# Designing a nanobody against a Planococcaceae DUF4279 domain-containing protein

Target sequence: MSSCTNIYCSLNFVSNEVVDLKEFRKDFQLYERLTWVKGDLQFPEYETSTRLESRITIRSEISENNDGESIINAFFEDLLQKKERLLQLKEIYSGEIFFEIIINLESDDSPIVRLQSPHLAFLTELDATLDSYVYDYKERA

Starting nanobody, numbered sequentially along the chain: QVQLQESGGGLVQAGGSLRLSCAASGNLSRFDPMGWYRQAPGKEREFVAAINWRGDTNYADSVKGRFTISRDNAKNTVYLQMNSLKPEDTAVYYCASIDPEYWGQGTQVTVSS

Folding the sequences together gives this model.
């Protein structure tokens, strides 16, 4: 695996309801490892390991060259084209949406995350929060 | 990659209490659910408790009423308060994030009768 700084982002939809994943898969490619329906077993062998909420994750490509702005812009532009569907699903399932921007630092890079005005308006319209996480992997132990 | 470190295990007499801690670092969002699992020698891994980002919890029937899971999002730490311990609770306890491939190394809990 390359030891380059990388950046990606995700849209995360959470609900206290059982959701129909087909309704999301119609318009979105889901990141299946971080997608589940309320009541799913986290481990199939344990009946009480049920998920307490539904979560749908849509994730961007991962920047391999510290080009986070391009990745973030492309991700938001794609989602903007699907805004009405997101709003519909949010209403149907009483969903809460949050965005995450993940920065995995591998060197002395100083990456910049920049959101453009239309992307900020989009977050506001979804009533979404945005969290940014920086994980420092520079240590070589 | 998430790194998880359990602590707080030890030897305790039946009826006693222990509090386990799990410190998380790396790629762990405050929205990711966390859980505790255990494995006794020669047995399959067993679910113990889980907590989500809103503080909702669930428990295995065998520990309900005796164990309490809690979470400190500011410290990115999850706790398991274990009361009224029984010899049957003897196991290595693991914390885990949302992906079962990311386990801590475990902490031994031994309950003597």
């Amino acid at each position: 695996m390359s030891s380059c700084t990388n950046i990606y982002c995700s849209l995360n939809f959470v609900s206290n309801e059982v959701v129909d994943l087909k309704e999301f898969r119609k318009d979105f490619q889901l990141y299946e490892r971080l997608t589940w329906v309320k009541g799913d077993l986290q481990f199939p062998e344990y009946e009480t390991s049920t998920r307490l909420e539904s979560r749908i994750t849509i994730r961007s490509e991962i920047s391999e060259n510290n080009d986070g702005e391009s990745i973030i812009n492309a991700f938001f532009e794609d989602l903007l084209q699907k805004k009405e569907r997101l709003l519909q699903l949010k209403e149907i399932y009483s969903g809460e949406i949050f965005f995450e921007i993940i920065i995995n630092l591998e060197s002395d890079d100083s990456p910049i995350v920049r959101l453009q005005s239309p992307h900020l308006a989009f977050l506001t319209e979804l009533d979404a929060t945005l969290d940014s996480y920086v994980y420092d992997y520079k240590e070589r132990a | 990659q998430v790194q998880l470190q359990e602590s707080g295990g030890g030897l305790v007499q039946a009826g006693g209490s222990l509090r386990l801690s799990c410190a998380a670092s790396g790629n762990l969002s405050r929205f990711d659910p966390m859980g505790w699992y255990r494995q006794a020698p020669g047995k399959e891994r067993e679910f113990v408790a889980a907590i989500n980002w809103r503080g909702d919890t669930n428990y295995a029937d065998s520990v309900k009423g005796r164990f309490t899971i809690s979470r400190d999002n500011a410290k990115n730490t999850v706790y398991l308060q274990m009361n009224s311990l029984k010899p049957e609770d003897t196991a290595v306890y693991y914390c885990a994030s949302i992906d079962p491939e990311y386990w801590g190394q475990g902490t031994q809990v031994t309950v003597s009768s």

Every structure and binding outcome here is a prediction, with nothing measured.

## Round 1

The binder's Gly26 hydrogen-bonds through its backbone to the target's Tyr135, while Pro33 rests on target Trp36, Asn52 hydrogen-bonds to target Glu53, and Asp99 pairs with target Arg33. Is it worth changing glycine 26 to serine, proline 33 to valine, asparagine 52 to valine and aspartate 99 to phenylalanine?

Probably not; predicted binding falls sharply, and no reliable pose emerges. Losing two polar partners may contribute.

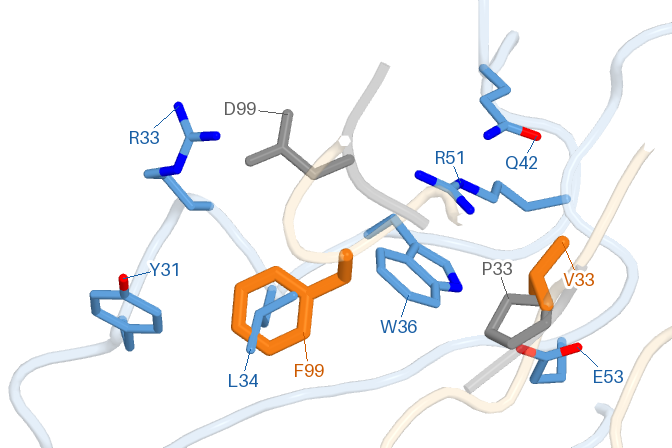
Aspartate 99 to phenylalanine and proline 33 to valine, overlaid on the parent's pose near target Arg33 and Trp36, with old side chains gray, new ones orange and target residues blue. The close-ups each come from a single predicted structure, whose polar contacts are dashed; the text counts only contacts that most of the models share.

## Round 2

Binder Pro33, in CDR1, lies against target Trp36. Which ranks higher, the parent sequence or proline 33 to leucine alone?

The parent is predicted to bind far more strongly. The variant has no dependable placement, perhaps because leucine is too bulky here.

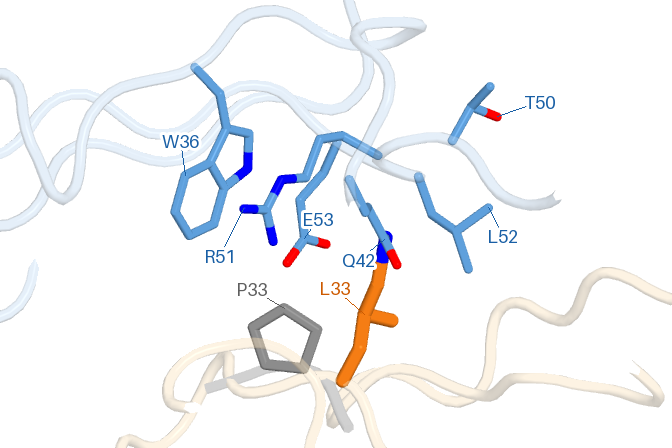
Proline 33 to leucine near target Trp36 and Leu52.

## Round 3

In CDR1, binder Phe31 packs against Phe98 on a target strand. Does phenylalanine 31 to valine bring stronger binding?

Yes, stronger binding is predicted, and the change is kept. Valine still meets target Phe98, and binder Arg30 now joins it, although binder Asn27 stops packing against target Tyr135. A smaller hydrophobic group may let the loop settle better.

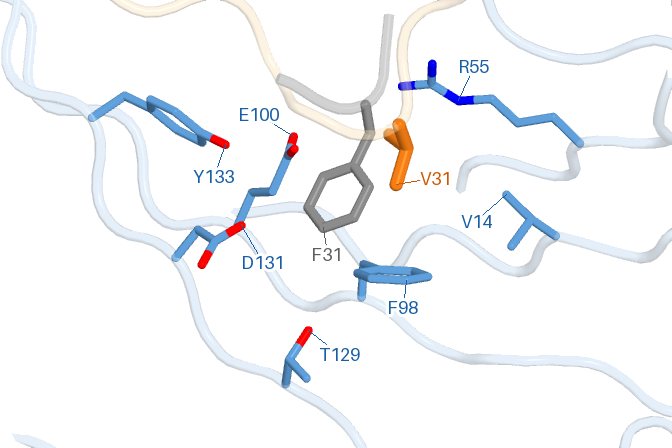
Phenylalanine 31 to valine near target Val14 and Phe98.

## Round 4

Binder Trp53, in CDR2, covers target Val14, Glu96 and Phe98. True or false: tryptophan 53 to arginine barely alters binding?

False; predicted binding deteriorates greatly, leaving no trustworthy pose. In this sequence, arginine apparently cannot replace the ring's broad packing.

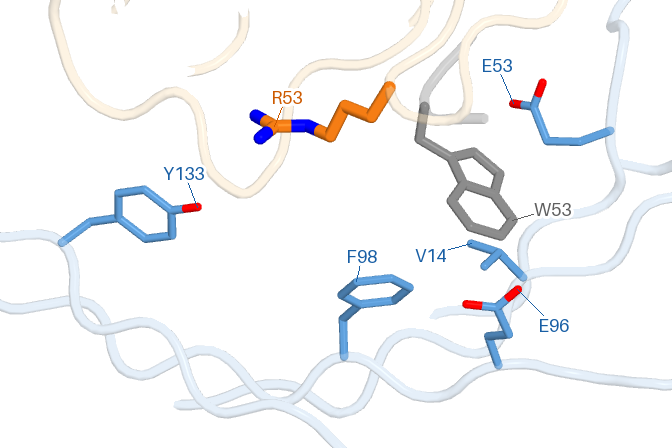
Tryptophan 53 to arginine, overlaid on the parent's pose near target Val14, Glu96 and Phe98.

## Round 5

Binder Asp32 pairs with target Arg55, Pro33 and Ile98 share target Trp36, and Ile51 has no lasting contact. Do aspartate 32 to leucine, proline 33 to asparagine, isoleucine 51 to leucine and isoleucine 98 to methionine make a better binder?

No, a predicted much worse one, with its position unresolved. The missing charge and disturbed packing are both suspects.

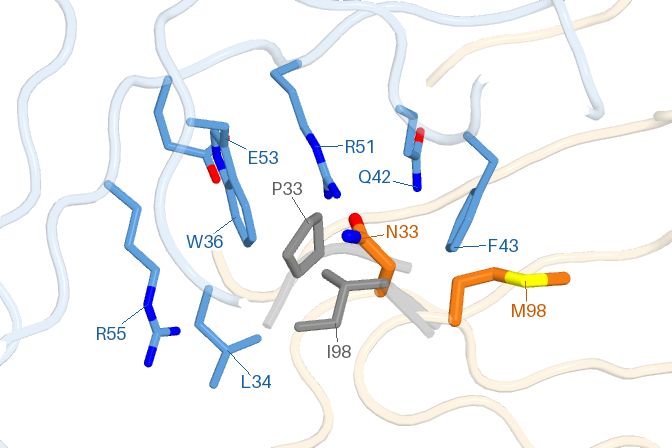
Isoleucine 98 to methionine and proline 33 to asparagine near target Leu34 and Trp36.

## Round 6

Binder Asp56, in CDR2, only grazes target Asn16 and Leu52. How would binding shift with aspartate 56 to threonine?

It would likely weaken. Threonine packs against target Leu52, while binder Asn27 trades its backbone hydrogen bond to target Tyr135 for a bond to Tyr137. These mixed shifts do not clearly explain the decline.

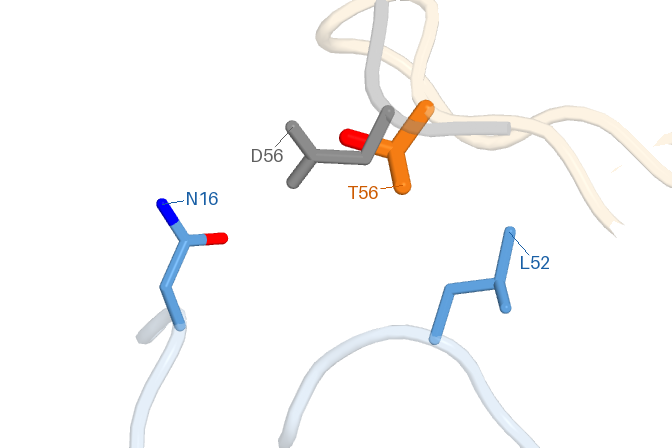
Aspartate 56 to threonine near target Asn16 and Leu52.

## Round 7

Binder Ser29 hydrogen-bonds to target Glu100, Arg30 and Asp99 form salt bridges with target Asp131 and Arg33 respectively, and Trp53 covers target Phe98. Are serine 29 to arginine, arginine 30 to methionine, tryptophan 53 to glutamate and aspartate 99 to glutamate worthwhile?

Probably not; computed binding drops steeply, with no credible pose. Methionine cannot keep the salt bridge, and binder Glu53 may repel target Glu96.

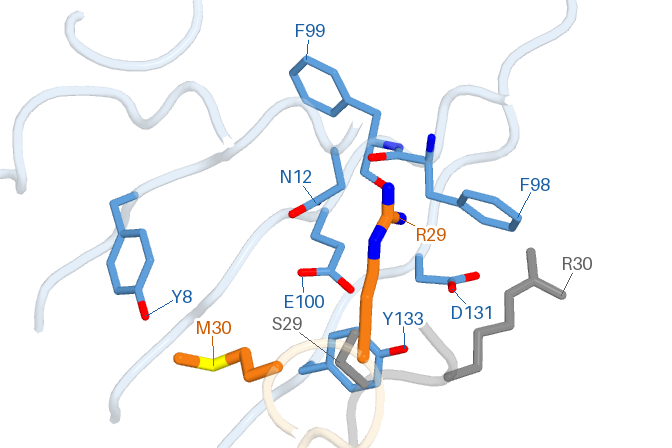
Arginine 30 to methionine and serine 29 to arginine, overlaid on the parent's pose near target Glu100 and Asp131.

## Round 8

Binder Ser29 bonds to target Glu100, Ala50 brushes target Leu52, Ile51 lacks a steady partner, and Ile98 packs against target Leu34 and Trp36. How does a variant with serine 29 to glycine, alanine 50 to serine, isoleucine 51 to leucine and isoleucine 98 to glycine rank?

The parent sequence is predicted to bind much more strongly. The variant cannot be placed reliably; two glycines may strip away contacts and loosen the loops.

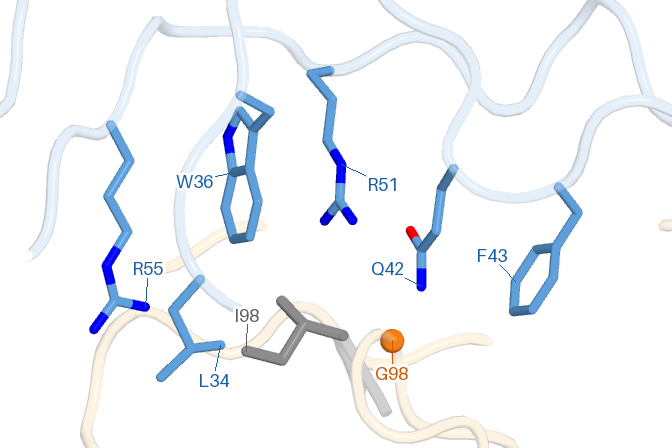
Isoleucine 98 to glycine near target Leu34 and Trp36.

## Round 9

Binder Asp32 pairs with target Arg55, and Asn52 meets target Leu52 and hydrogen-bonds to Glu53. Do aspartate 32 to serine and asparagine 52 to leucine strengthen binding?

No, modelled binding weakens greatly and the pose becomes uncertain. Serine lacks the charge and leucine the hydrogen-bonding group, so either could matter.

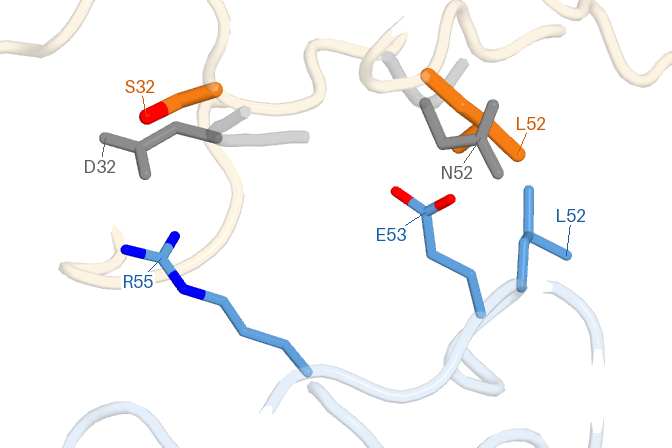
Asparagine 52 to leucine and aspartate 32 to serine near target Leu52, Glu53 and Arg55.

## Round 10

Binder Asn27 contacts target Tyr133 and Tyr135, Ser29 bonds to target Glu100, Asp32 pairs with target Arg55, and Ser97 skims target Gln42. True or false: asparagine 27 to valine, serine 29 to aspartate, aspartate 32 to glutamate and serine 97 to glutamine have little effect?

False; predicted binding is far poorer, without a convincing pose. Repulsion between binder Asp29 and target Glu100 is one possibility.

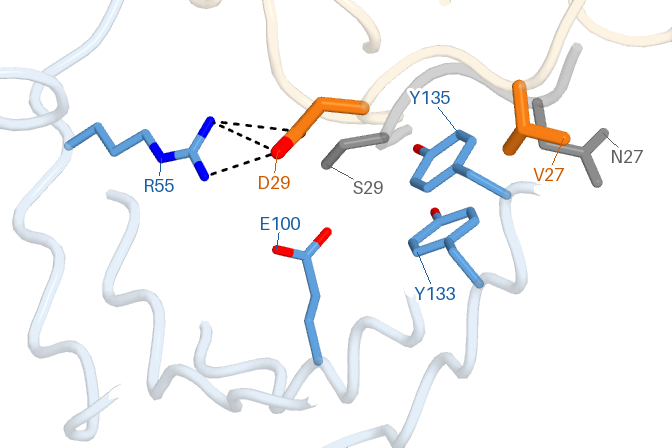
Asparagine 27 to valine and serine 29 to aspartate near target Glu100, Tyr133 and Tyr135.

## Round 11

Binder Ser29 bonds to target Glu100 and Trp53 covers target Val14, Glu96 and Phe98. In CDR3, Ile98 meets target Leu34 and Trp36, and Pro100 meets target Phe43. Do serine 29 to proline, tryptophan 53 to arginine, isoleucine 98 to leucine and proline 100 to tyrosine improve the binder?

Yes, the prediction improves, and all four carry forward. Binder Arg53 forms salt bridges with target Glu53 and Glu96, Leu98 bonds through its backbone to target Gln42, and Tyr100 packs against target Leu34 while hydrogen-bonding to Arg55 and Glu100. Binder Pro29 makes only light contact, Pro33 leaves target Trp36, and Asp99 replaces Asp32 as target Arg55's partner. Since Arg53 fared badly alone, its value seems to depend on its companions.

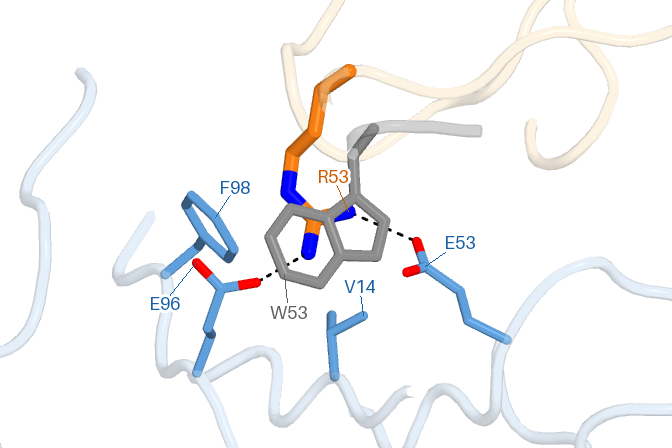
Tryptophan 53 to arginine near target Glu53, Glu96 and Phe98.

## Round 12

Binder Arg30 pairs with target Asp131, Ile51 grazes target Leu52, Tyr100 contacts target Leu34, Arg55 and Glu100, and Glu101 rests on target Phe43. What follows from arginine 30 to leucine, isoleucine 51 to methionine, tyrosine 100 to asparagine and glutamate 101 to leucine?

Binding would likely weaken severely, and no firm pose is found. Losing the salt bridge and tyrosine's reach could both contribute.

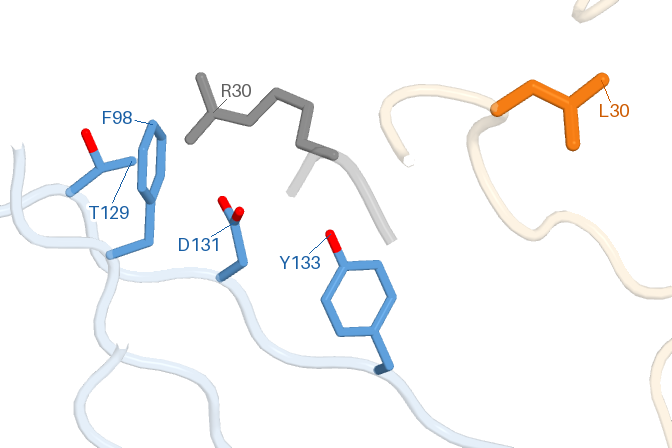
Arginine 30 to leucine, overlaid on the parent's pose near target Phe98 and Asp131.

## Round 13

Binder Val31 touches target Arg55, Pro33 has no steady partner, Arg53 pairs with target Glu53 and Glu96, and Leu98 holds target Gln42. Is it worth trying valine 31 to phenylalanine, proline 33 to threonine, arginine 53 to tryptophan and leucine 98 to isoleucine?

Probably not; a large loss is predicted. Binder Phe31, Trp53 and Ile98 all find packing partners, and Thr33 makes glancing contact. However, the salt bridges from binder positions 53, 54 and 99 vanish, which may outweigh that packing.

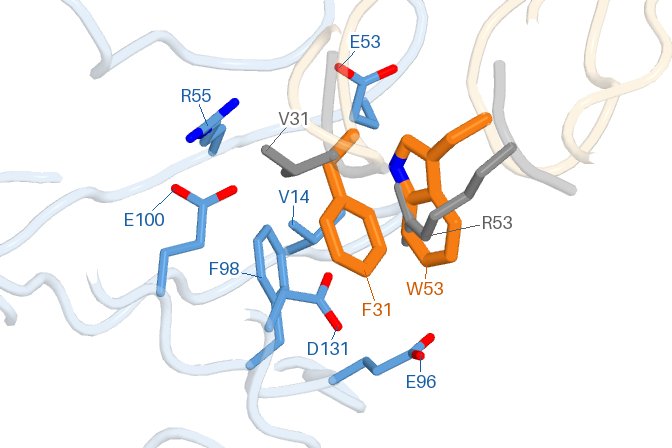
Valine 31 to phenylalanine and arginine 53 to tryptophan near target Val14, Glu96 and Phe98.

## Round 14

Binder Tyr100 spans target Leu34, Arg55 and Glu100. Which binds more strongly, the parent sequence or tyrosine 100 to proline?

The parent, by a wide predicted margin. Proline makes no lasting contact, and binder Asp99 loses its salt bridge to target Arg55. This single change suggests that tyrosine's ring and hydroxyl anchor the rearranged CDR3.

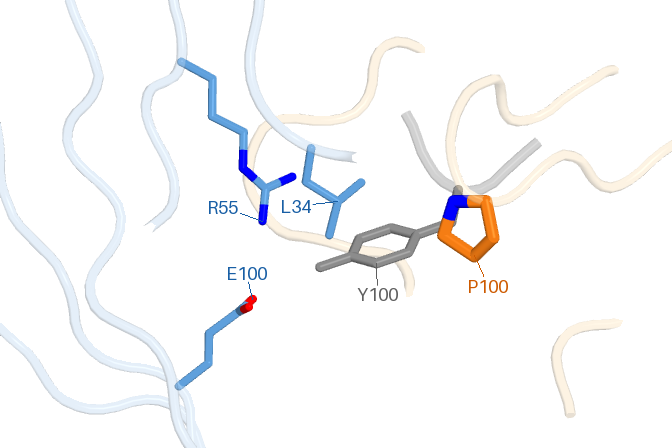
Tyrosine 100 to proline near target Leu34, Arg55 and Glu100.

## Round 15

Binder Pro33 lacks a steady contact, and Glu101 lies against Phe43 in a target loop. Do proline 33 to threonine and glutamate 101 to leucine bring stronger binding?

Yes, much stronger in the prediction, and both are kept. Binder Leu101 gives target Phe43 a nonpolar neighbor, while Thr33 brushes target Leu52 and Glu53. Target Glu53 trades salt bridges with binder Arg53 and Arg54 for a hydrogen bond with binder Asn52. Binder Val31 gains packing against target Val14 and a backbone bond to Arg55. Better hydrophobic matching and a resettled CDR1 may both help, but neither change is tested alone.

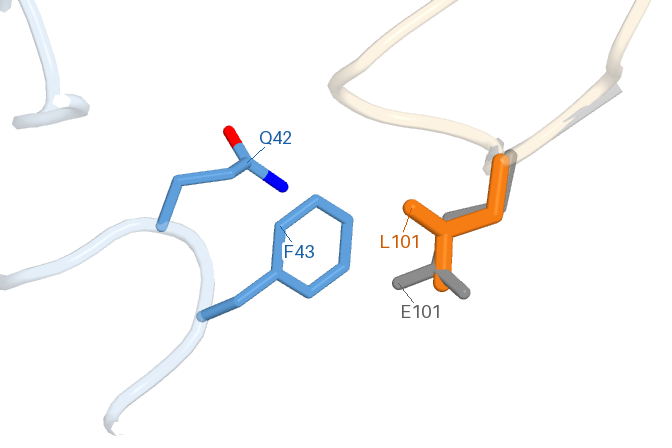
Glutamate 101 to leucine near target Gln42 and Phe43.

## Round 16

Binder Arg54, in CDR2, lightly touches target Asn16 and Glu96. True or false: arginine 54 to threonine changes binding very little?

True, as predicted, so the parent sequence stays. Threonine has no steady partner, suggesting that those light contacts add little.

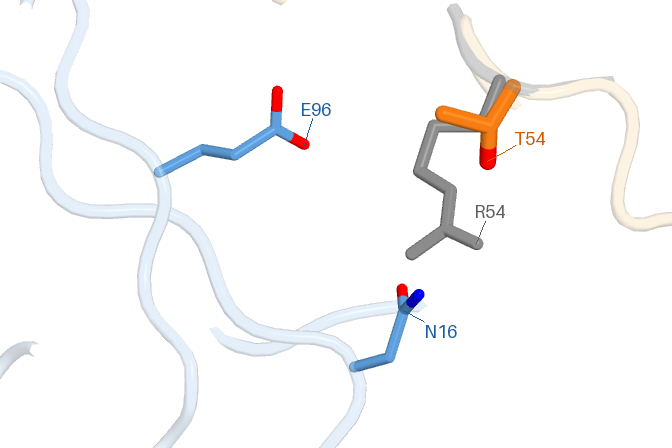
Arginine 54 to threonine near target Asn16 and Glu96.

## Round 17

Binder Thr57, also in CDR2, skims target Leu52. Does threonine 57 to tyrosine make a better binder?

No, it is predicted to be about the same, and the parent sequence stays. Tyrosine also just skims target Leu52, so its ring probably lies outside the main interface.

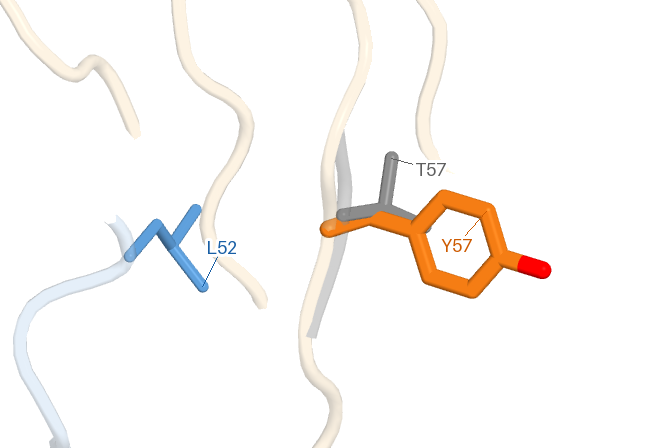
Threonine 57 to tyrosine near target Leu52.

## What this target wants

The best design comes from round 15 and is predicted to bind far better than the start: QVQLQESGGGLVQAGGSLRLSCAASGNLPRVDTMGWYRQAPGKEREFVAAINRRGDTNYADSVKGRFTISRDNAKNTVYLQMNSLKPEDTAVYYCASLDYLYWGQGTQVTVSS

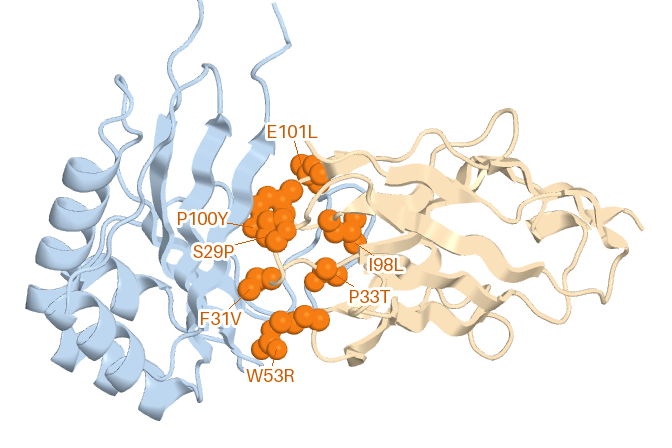
The final complex, with the target pale blue, the binder pale orange and side chains that differ from the start as orange spheres.

Along the target's strands, the predictions favor a compact hydrophobic residue at binder position 31 against target Val14 and Phe98, and arginine at binder position 30 for target Asp131. Backbone hydrogen bonds from binder Asn27 and Arg30 hold target Tyr135 and Tyr133. Binder Arg53 suits target Glu96, but is favored only alongside the other round 11 changes.

Against the target's loops, they favor tyrosine at binder position 100, linking target Leu34 to strand residue Arg55, and aspartate at 99 for target Arg51 and Arg55. Binder Leu98 meets target Gln42, binder Leu101 joins framework Tyr37 and Trp103 around target Phe43, and polar binder Asn52 serves target Glu53.

The predictions argue against proline at binder position 100 in the final arrangement and, in earlier parents, leucine at 33 or threonine at 56. Nonpolar replacements for binder Arg30 or Asn52 also look risky, though they appear only in combinations. Binder positions 54 and 57 tolerate the changes tried without a predicted gain.